Engineer: The target is a bacterial protein of the histidine phosphatase family, and the binder is a nanobody, numbered sequentially along its chain.

Target sequence: MKTVLLLRHAKSSWDQPHLPDPLRPLDPRGRRAAPRMGDYMARAGLIPHRVLCSPARRAVETWELVSTYLGDSVRFEITQDLYDASPGGLLAILQHLPHEEDTVLLVGHNPTFEELASALAGGGRTESMAELARKYPTGALAVIDFSVGGWPDVREGAGYLRDFIRPRSLKP

Starting nanobody: QVQLQESGGGLVQAGGSLRLSCAASGSISKLYLMTWYRQAPGKQREWVATMFFDGRTFYASSVEGRFTLSRDNAKNTVYLQMNSLKPEDTAVYYCNLTQGSTEYWGQGTQVTVSS

Backbone model:
């Protein structure tokens, strides 16, 4: 079984409009929400073997805050593709992941994450599917399972949306 | 903790060049950002340029084409090469390092461009 975790970066600031987009930081709400998601992931046993993260400051900051809850053994990699790629490009990256790694976390952006999650999930829990169809807010996490033998078999429609967690649904 | 030391400021004629250095010491993350800001008397602090941990550089429109960032990873030092200097570039230049949720600031170095 393979599991894909899609974490949209936490809420970012628009207070410095002169900054180029890749440099925009998290805002105070995002800095509070990211640790709550990290704590949730740890308690739920959602521990990735590998993290692929957008180089955008808001994505990196989201991961750093989440990572304090996940231990030191998680492999972490920054890739421009999480900033630039289409949903199909990210799918191709998933299909080339190492066989021995069963759970991957992607930290990235909309609209790509909303589109990728919708494309991958052929089914799921009714409430989770409805929430995904409505909105993919900043800081939200999609949990998608694939009953497949390897990453090359991860394909559109092959996923089961196990859960969709919004930061607002998490208590301190 | 991280400490930052700026150097290389001074007095220069318009059209001249200066090279600022920001040396970082202490516990530096692989995911840091190094930023230069400047502040002229009576004005708000202004973003000048940023180097990402992966080497990407970004410049304010007022300095693009004239200022260039570079780095020496062995010395944990980022350089700001300032060419074609104008009196409007006169300011105290501050180095900033950001990693995680923490920002570190240097003490600043004065750059004065006379006409």
């Amino acid at each position: 079984m393979k599991t894909v975790l899609l974490l949209r970066h936490a809420k970012s600031s628009w207070d410095q409009p002169h900054l180029p987009d890749p440099l925009r930081p998290l805002d105070p709400r995002g800095r509070r929400a990211a640790p709550r998601m990290g704590d949730y992931m740890a308690r739920a046993g959602l521990i990735p073997h590998r993290v692929l993260c957008s180089p955008a400051r808001r994505a990196v900051e989201t991961w750093e805050l989440v990572s304090t809850y996940l231990g030191d053994s998680v492999r972490f990699e920054i890739t421009q593709d999480l900033y630039d790629a289409s949903p199909g490009g990210l799918l191709a990256i998933l299909q080339h992941l190492p066989h021995e790694e069963d759970t991957v976390l992607l930290v990235g952006h909309n609209p790509t994450f909303e589109e990728l999650a919708s494309a991958l999930a052929g089914g799921g829990r009714t409430e989770s599917m409805a929430e995904l169809a409505r909105k993919y807010p900043t800081g939200a996490l999609a949990v998608i399972d694939f009953s497949v033998g390897g990453w090359p078999d991860v394909r559109e429609g092959a996923g089961y949306l196990r859960d969709f967690i919004r930061p607002r649904s998490l208590k301190p | 903790q991280v400490q930052l030391q700026e150097s290389g400021g001074g007095l220069v004629q318009a059209g001249g060049s200066l090279r600022l250095s920001c040396a970082a010491s202490g516990s530096i993350s692989k995911l840091y950002l190094m930023t230069w800001y400047r502040q002229a008397p009576g004005k708000q602090r202004e973003w000048v340029a940023t180097m990402f941990f992966d080497g990407r550089t970004f410049y304010a429109s007022s300095v693009e084409g004239r200022f260039t960032l570079s780095r020496d990873n062995a010395k944990n030092t980022v350089y700001l090469q300032m060419n074609s200097l104008k009196p409007e570039d006169t300011a105290v230049y501050y180095c900033n390092l950001t990693q995680g949720s923490t920002e570190y600031w240097g003490q600043g170095t004065q750059v004065t461009v006379s006409s």

Where is the site?

Analyst: It spans the target's Leu19, Pro20, Pro22 and Leu23, a helix bearing Arg57, Val60, Glu61 and Glu64, and the strand residues Phe76 and Ile78. Nearby are loop residue Pro55 and helical Arg31. The structures and all effects on binding are computed, not measured.

Engineer: The first candidate has serine in place of Thr98, a binder CDR3 residue that grazes the target's Arg57 and Glu61. How would you characterise the predicted effect?

Analyst: Favourable: binding improves, making this the current lead. Ser98 hydrogen-bonds to the target's Arg57, although the binder's Leu31 loses contact with target Phe76. Dropping the methyl group probably frees the hydroxyl to orient toward the arginine.

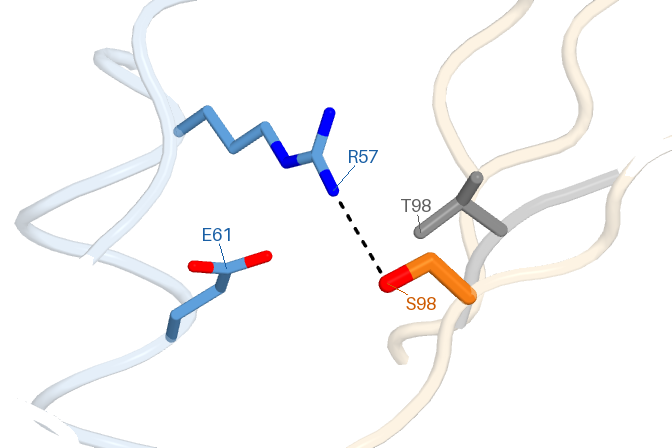
Serine in place of Thr98 beside target Arg57 and Glu61, with the old side chain gray, the new one orange and target residues blue. Throughout, dashed lines are the polar contacts of just the one model drawn; the text counts only contacts that most of the models share.

Engineer: Next come valine in place of Phe53, which in CDR2 rests against target Val60 and Ile78, and threonine in place of Ser101, which in CDR3 brushes target Arg31 and Leu65. Do they compromise predicted binding?

Analyst: Yes, they do, so neither is kept. No reliable bound structure emerges. Valine may be too short to cover that hydrophobic patch, but the threonine could also be responsible.

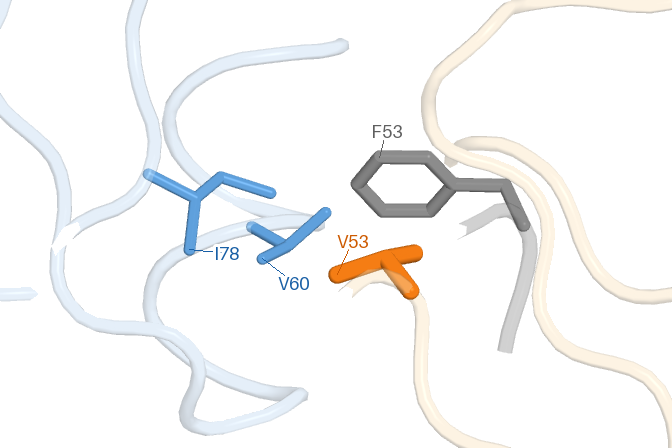
Valine in place of Phe53, with target Val60 and Ile78.

Engineer: Take valine in place of Leu31, the binder's CDR1 residue against target Glu64, with glycine in place of Ser98, the partner of target Arg57. Would this bind less well?

Analyst: Yes, far less well, by prediction, and its placement is uncertain. Valine shortens the reach and glycine removes the hydroxyl, so either might loosen the hold on the helix.

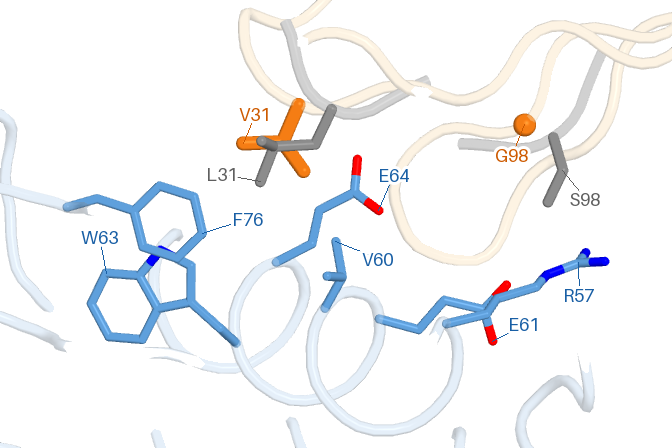
Valine in place of Leu31 and glycine in place of Ser98, near target Arg57, Val60 and Glu64.

Engineer: Another has lysine in place of Ser98, again the partner of target Arg57, and arginine in place of Gly100, whose backbone hydrogen-bonds to target Arg31 and Glu64. We're deciding what to keep, so should it bind worse?

Analyst: Yes, it is predicted to be much worse, with no dependable pose, so the current lead stays. Despite the glutamates nearby, two long positive side chains may be repelled by the target's arginines.

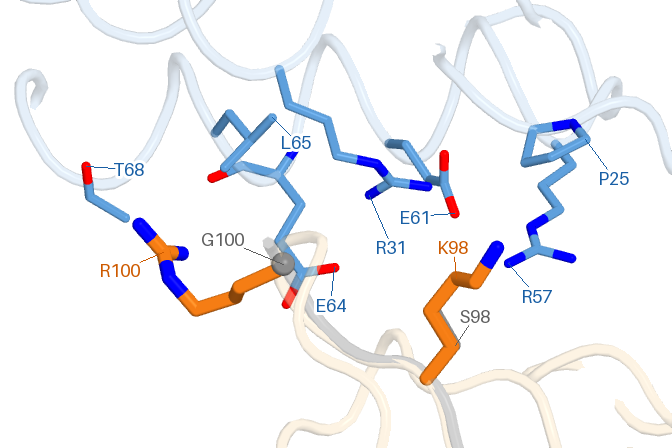
Lysine in place of Ser98 and arginine in place of Gly100, laid onto the earlier design's pose near target Arg31, Arg57 and Glu64.

Engineer: Now proline in place of Leu31, isoleucine in place of Phe58 and threonine in place of Ser98. The old residues meet, respectively, the target's Glu64, its Pro22 and Leu23, and its Arg57. Does this cost us anything?

Analyst: Yes, a great deal of predicted binding, and the complex cannot be modelled with confidence. Threonine undoes the earlier gain, proline constrains the backbone and isoleucine removes a flat ring. Their shares cannot be separated.

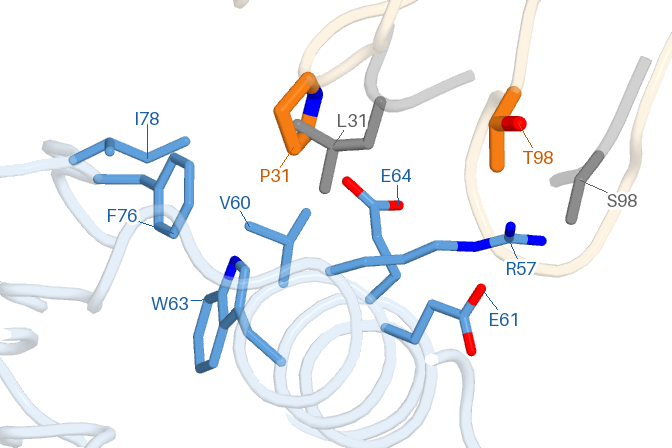
Proline in place of Leu31 and threonine in place of Ser98, near target Arg57, Val60 and Glu64.

Engineer: Consider phenylalanine in place of Leu33, leucine in place of Gly100 and aspartate in place of Glu103. Leu33, in CDR1, leans on target Arg57, Gly100 bonds to target Arg31 and Glu64, and Glu103 forms a salt bridge with Arg57. Gain, loss or no change?

Analyst: A large predicted gain, and this becomes the current lead. Phe33 spreads across the target's Arg57, Val60 and Glu61. Leu100 keeps the backbone bond to Glu64 and adds side-chain packing there. Asp103 pairs with target Arg31 instead, and the binder's Ser101 now lies against that arginine. Fuller coverage of the helix probably helps, since even charged residues offer carbon stems to pack on, but no single change can take the credit.

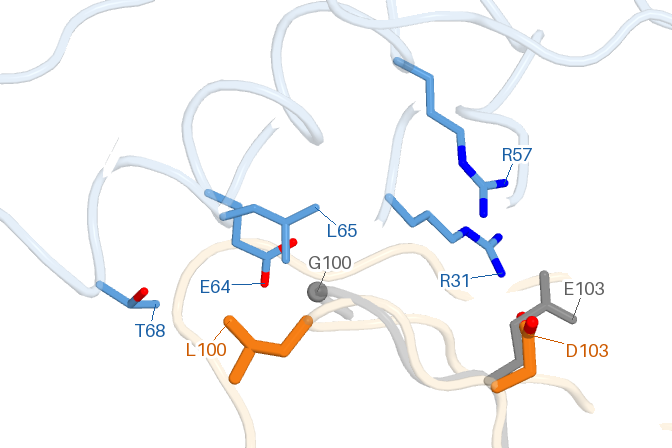
Leucine in place of Gly100 and aspartate in place of Glu103, near target Arg31, Arg57 and Glu64.

Engineer: How would you characterise glutamate in place of Thr102, a CDR3 residue with no consistent target contact?

Analyst: Neutral: predicted binding is essentially unaltered, and the current lead keeps its threonine. The glutamate finds no lasting partner either, which likely explains why its charge matters little.

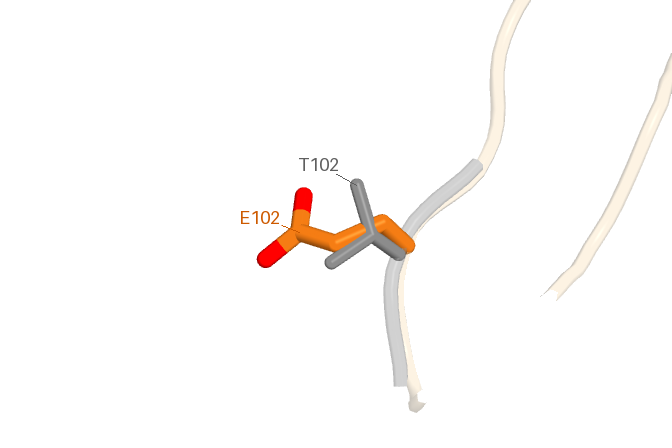
Glutamate in place of Thr102, with no target residue close enough to be drawn.

Engineer: Next are isoleucine in place of Leu31, alanine in place of Phe53 and valine in place of Leu100. Both leucines lie against target Glu64, and Phe53 covers target Val60 and Ile78. Is binding compromised?

Analyst: Yes, severely in the prediction, which settles on no trustworthy pose. Alanine strips away the ring, while isoleucine and valine branch close to the backbone and may fit the helix poorly. Any of these could contribute.

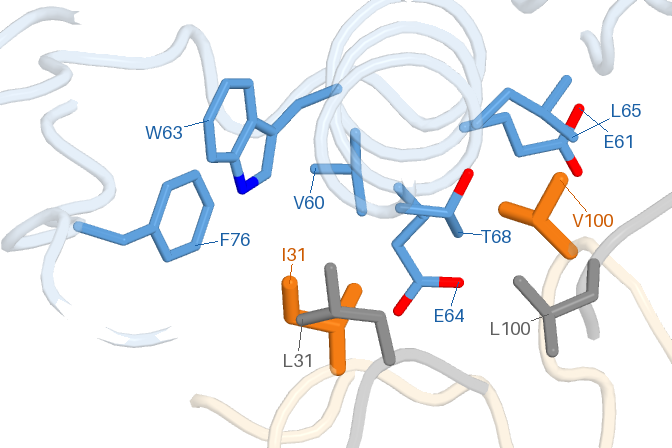
Valine in place of Leu100 and isoleucine in place of Leu31, near target Val60, Glu64 and Leu65.

Engineer: What about phenylalanine in place of Leu31, glycine in place of Asp54 and threonine in place of Ser98? Leu31 touches target Glu64, Asp54 in CDR2 skims target Ile78, and Ser98 bonds to target Arg57. Would that bind less well?

Analyst: Yes, it is expected to bind far less well, and its position is unresolved. The ring may crowd the helix, glycine may slacken CDR2, and threonine again reverses a helpful change.

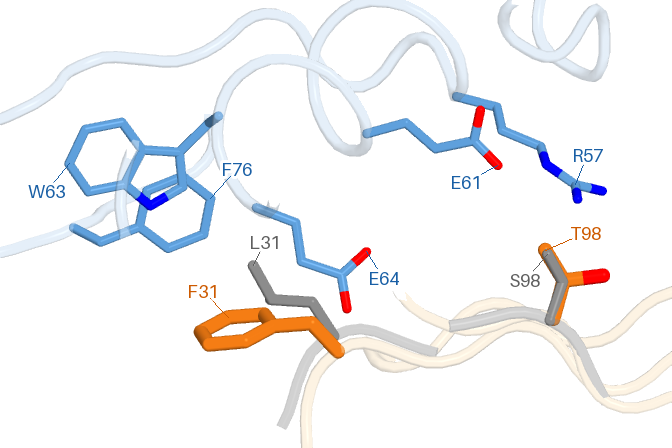
Phenylalanine in place of Leu31 and threonine in place of Ser98, laid onto the earlier design's pose near target Arg57, Glu64 and Phe76.

Engineer: This candidate has isoleucine in place of Arg56, a CDR2 residue that lies on target Pro55 and hydrogen-bonds to its backbone. Should it bind worse than the current lead?

Analyst: Yes, far worse in the prediction, so we keep arginine. Ile56 makes no sustained contact. It lacks both the reach and the hydrogen-bond donors of arginine, which may account for some of the loss.

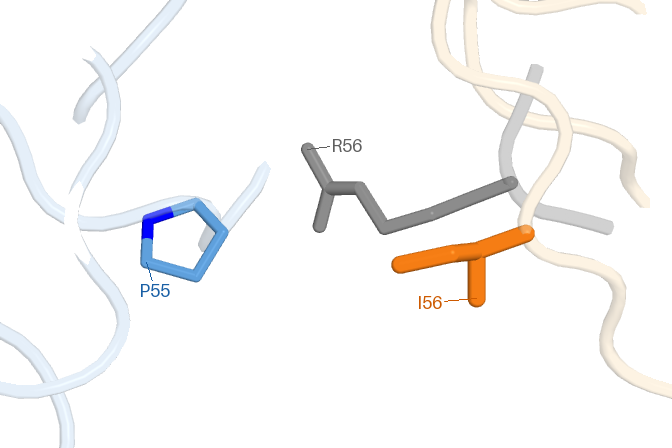
Isoleucine in place of Arg56, with target Pro55.

Engineer: Is there a cost to serine in place of Phe58, the CDR2 ring on target Pro22 and Leu23?

Analyst: Yes, predicted binding falls sharply. Ser58 still touches Leu23 but loses Pro22, and the binder's Phe52 loses contact with target Arg57. Aromatic rings stack well on proline, so Phe58 probably both covers this patch and steadies its neighbour.

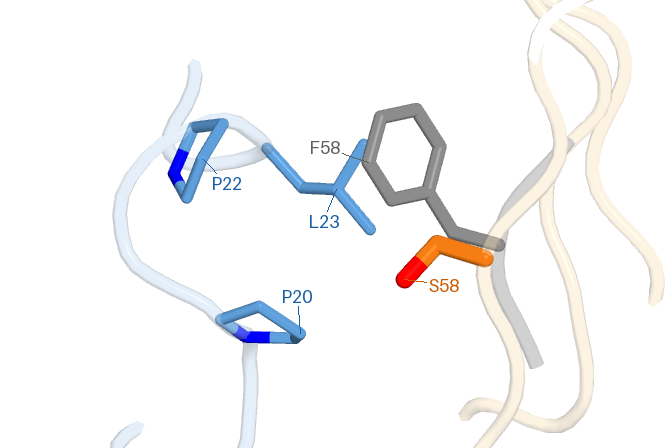
Serine in place of Phe58, with target Pro20, Pro22 and Leu23.

Engineer: Now glutamine in place of Arg56, the partner of target Pro55, and threonine in place of Ser101, which rests on target Arg31. Gain, loss or no change?

Analyst: A large predicted loss. Gln56 only grazes the target's Pro55 and Gln80, while Thr101 packs against its Glu61 and Leu65 instead of Arg31. Elsewhere, binder Ser29 loses a hydrogen bond to target Glu64, Phe33 leaves target Glu61, and Phe52 leaves target Arg57. That suggests the whole binder shifts, though either change could be the cause.

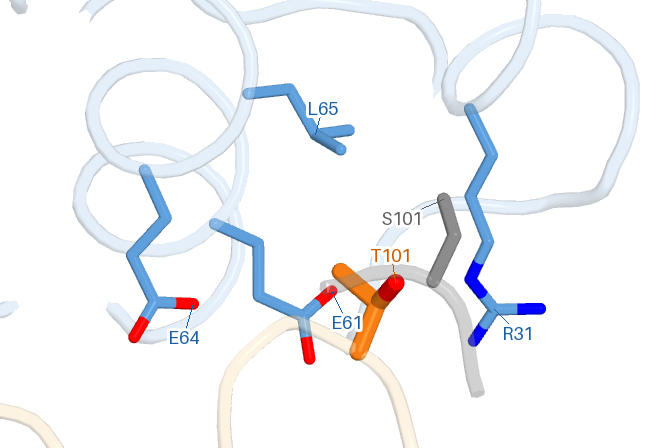
Threonine in place of Ser101, with target Arg31, Glu61 and Leu65.

Engineer: Take asparagine in place of Leu31, valine in place of Phe33 and leucine in place of Phe53. The old residues cover, respectively, the target's Glu64, its Arg57, Val60 and Glu61, and its Val60 and Ile78. What is the effect?

Analyst: Strongly unfavourable: predicted binding suffers, and no convincing complex forms. All three reduce hydrophobic surface facing the helix and strand, a plausible combined cause.

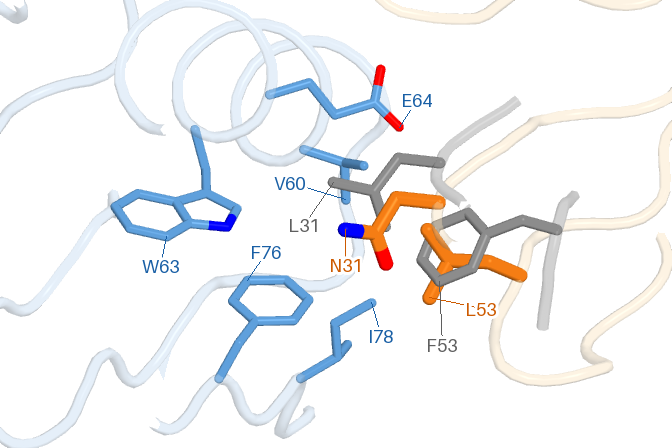
Leucine in place of Phe53 and asparagine in place of Leu31, near target Val60, Glu64 and Ile78.

Engineer: Then there is asparagine in place of Asp54, which skims target Ile78, with glycine in place of Ser101, which rests on target Arg31. Do they compromise binding?

Analyst: No, they bring a large predicted improvement and give us a new current lead. Gly101 hydrogen-bonds to target Arg31 through its backbone, and binder Leu31 regains target Phe76. Asn54 has no steady contact. Glycine may let the loop approach more closely, though removing the aspartate's charge could also help. Arg56 loses its hold on target Pro55, so contacts alone don't fully explain the earlier loss with isoleucine.

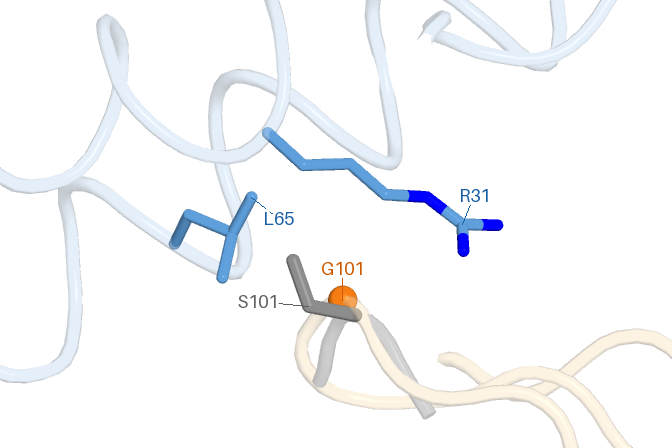
Glycine in place of Ser101, with target Arg31 and Leu65.

Engineer: Next are lysine in place of Thr50, tryptophan in place of Phe52 and isoleucine in place of Phe58. All three CDR2 residues touch target Leu23, with Phe52 also on Arg57 and Phe58 on Pro22. Would this bind less well?

Analyst: Yes, much less well by prediction, with no credible pose. A charge beside the target's Leu23, a bulkier ring and a missing ring could each disrupt this hydrophobic cluster.

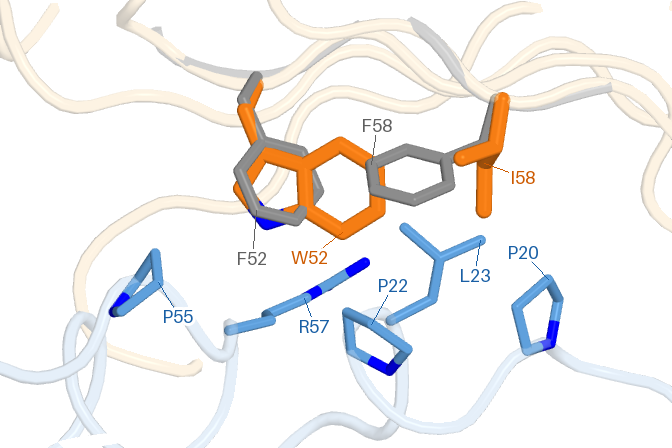
Tryptophan in place of Phe52 and isoleucine in place of Phe58, laid onto the earlier design's pose near target Pro22, Leu23 and Arg57.

Engineer: Consider lysine in place of Phe58, which covers target Pro22 and Leu23, and alanine in place of Gly101, whose backbone bonds to target Arg31. Should it bind worse?

Analyst: Yes, far worse is the expectation, and the binding geometry is uncertain, so the current lead stands. Losing the ring fits the serine result, although alanine's methyl group might also disturb CDR3.

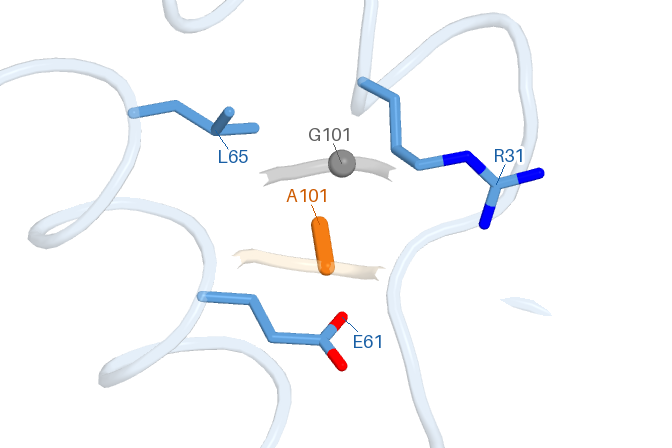
Alanine in place of Gly101, with target Arg31, Glu61 and Leu65.

Engineer: Which design is best overall?

Analyst: The one carrying Phe33, Asn54, Ser98, Leu100, Gly101 and Asp103. It is predicted to bind far better than the starting nanobody, with a confidently modelled interface.

Final sequence: QVQLQESGGGLVQAGGSLRLSCAASGSISKLYFMTWYRQAPGKQREWVATMFFNGRTFYASSVEGRFTLSRDNAKNTVYLQMNSLKPEDTAVYYCNLSQLGTDYWGQGTQVTVSS

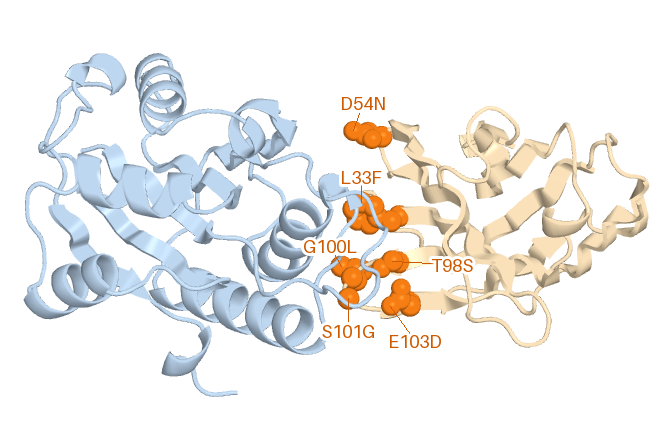
The whole final complex, with the target pale blue, the binder pale orange and side chains that differ from the start as orange spheres.

Engineer: So what does this target want from a binder?

Analyst: The predictions favour broad hydrophobic coverage. The binder's Trp47, Thr50, Phe52 and Phe58 gather around target Leu23 and its neighbouring prolines, with the clearest evidence for the ring at 58. Binder Leu31, Phe33, Phe53 and Leu100 cover the helix from Arg57 to Glu64 and the adjoining strand. Binder Ser29 and Tyr37 add hydrogen bonds to target Glu64 and Gln16, respectively.

In CDR3, they favour compact partners for the target's arginines: Ser98 bonds to both Arg31 and Arg57, while Gly101's backbone and Asp103's carboxylate engage Arg31. Position 102 tolerates either threonine or glutamate.

They argue against serine at 58 and isoleucine at 56, where arginine is the safer choice despite its lost contact. More tentatively, since these changes only come in combinations, avoid replacing the binder's Leu31, shrinking its Phe33 or Phe53, putting threonine at 101, or adding long positive side chains at 50, 58, 98 or 100.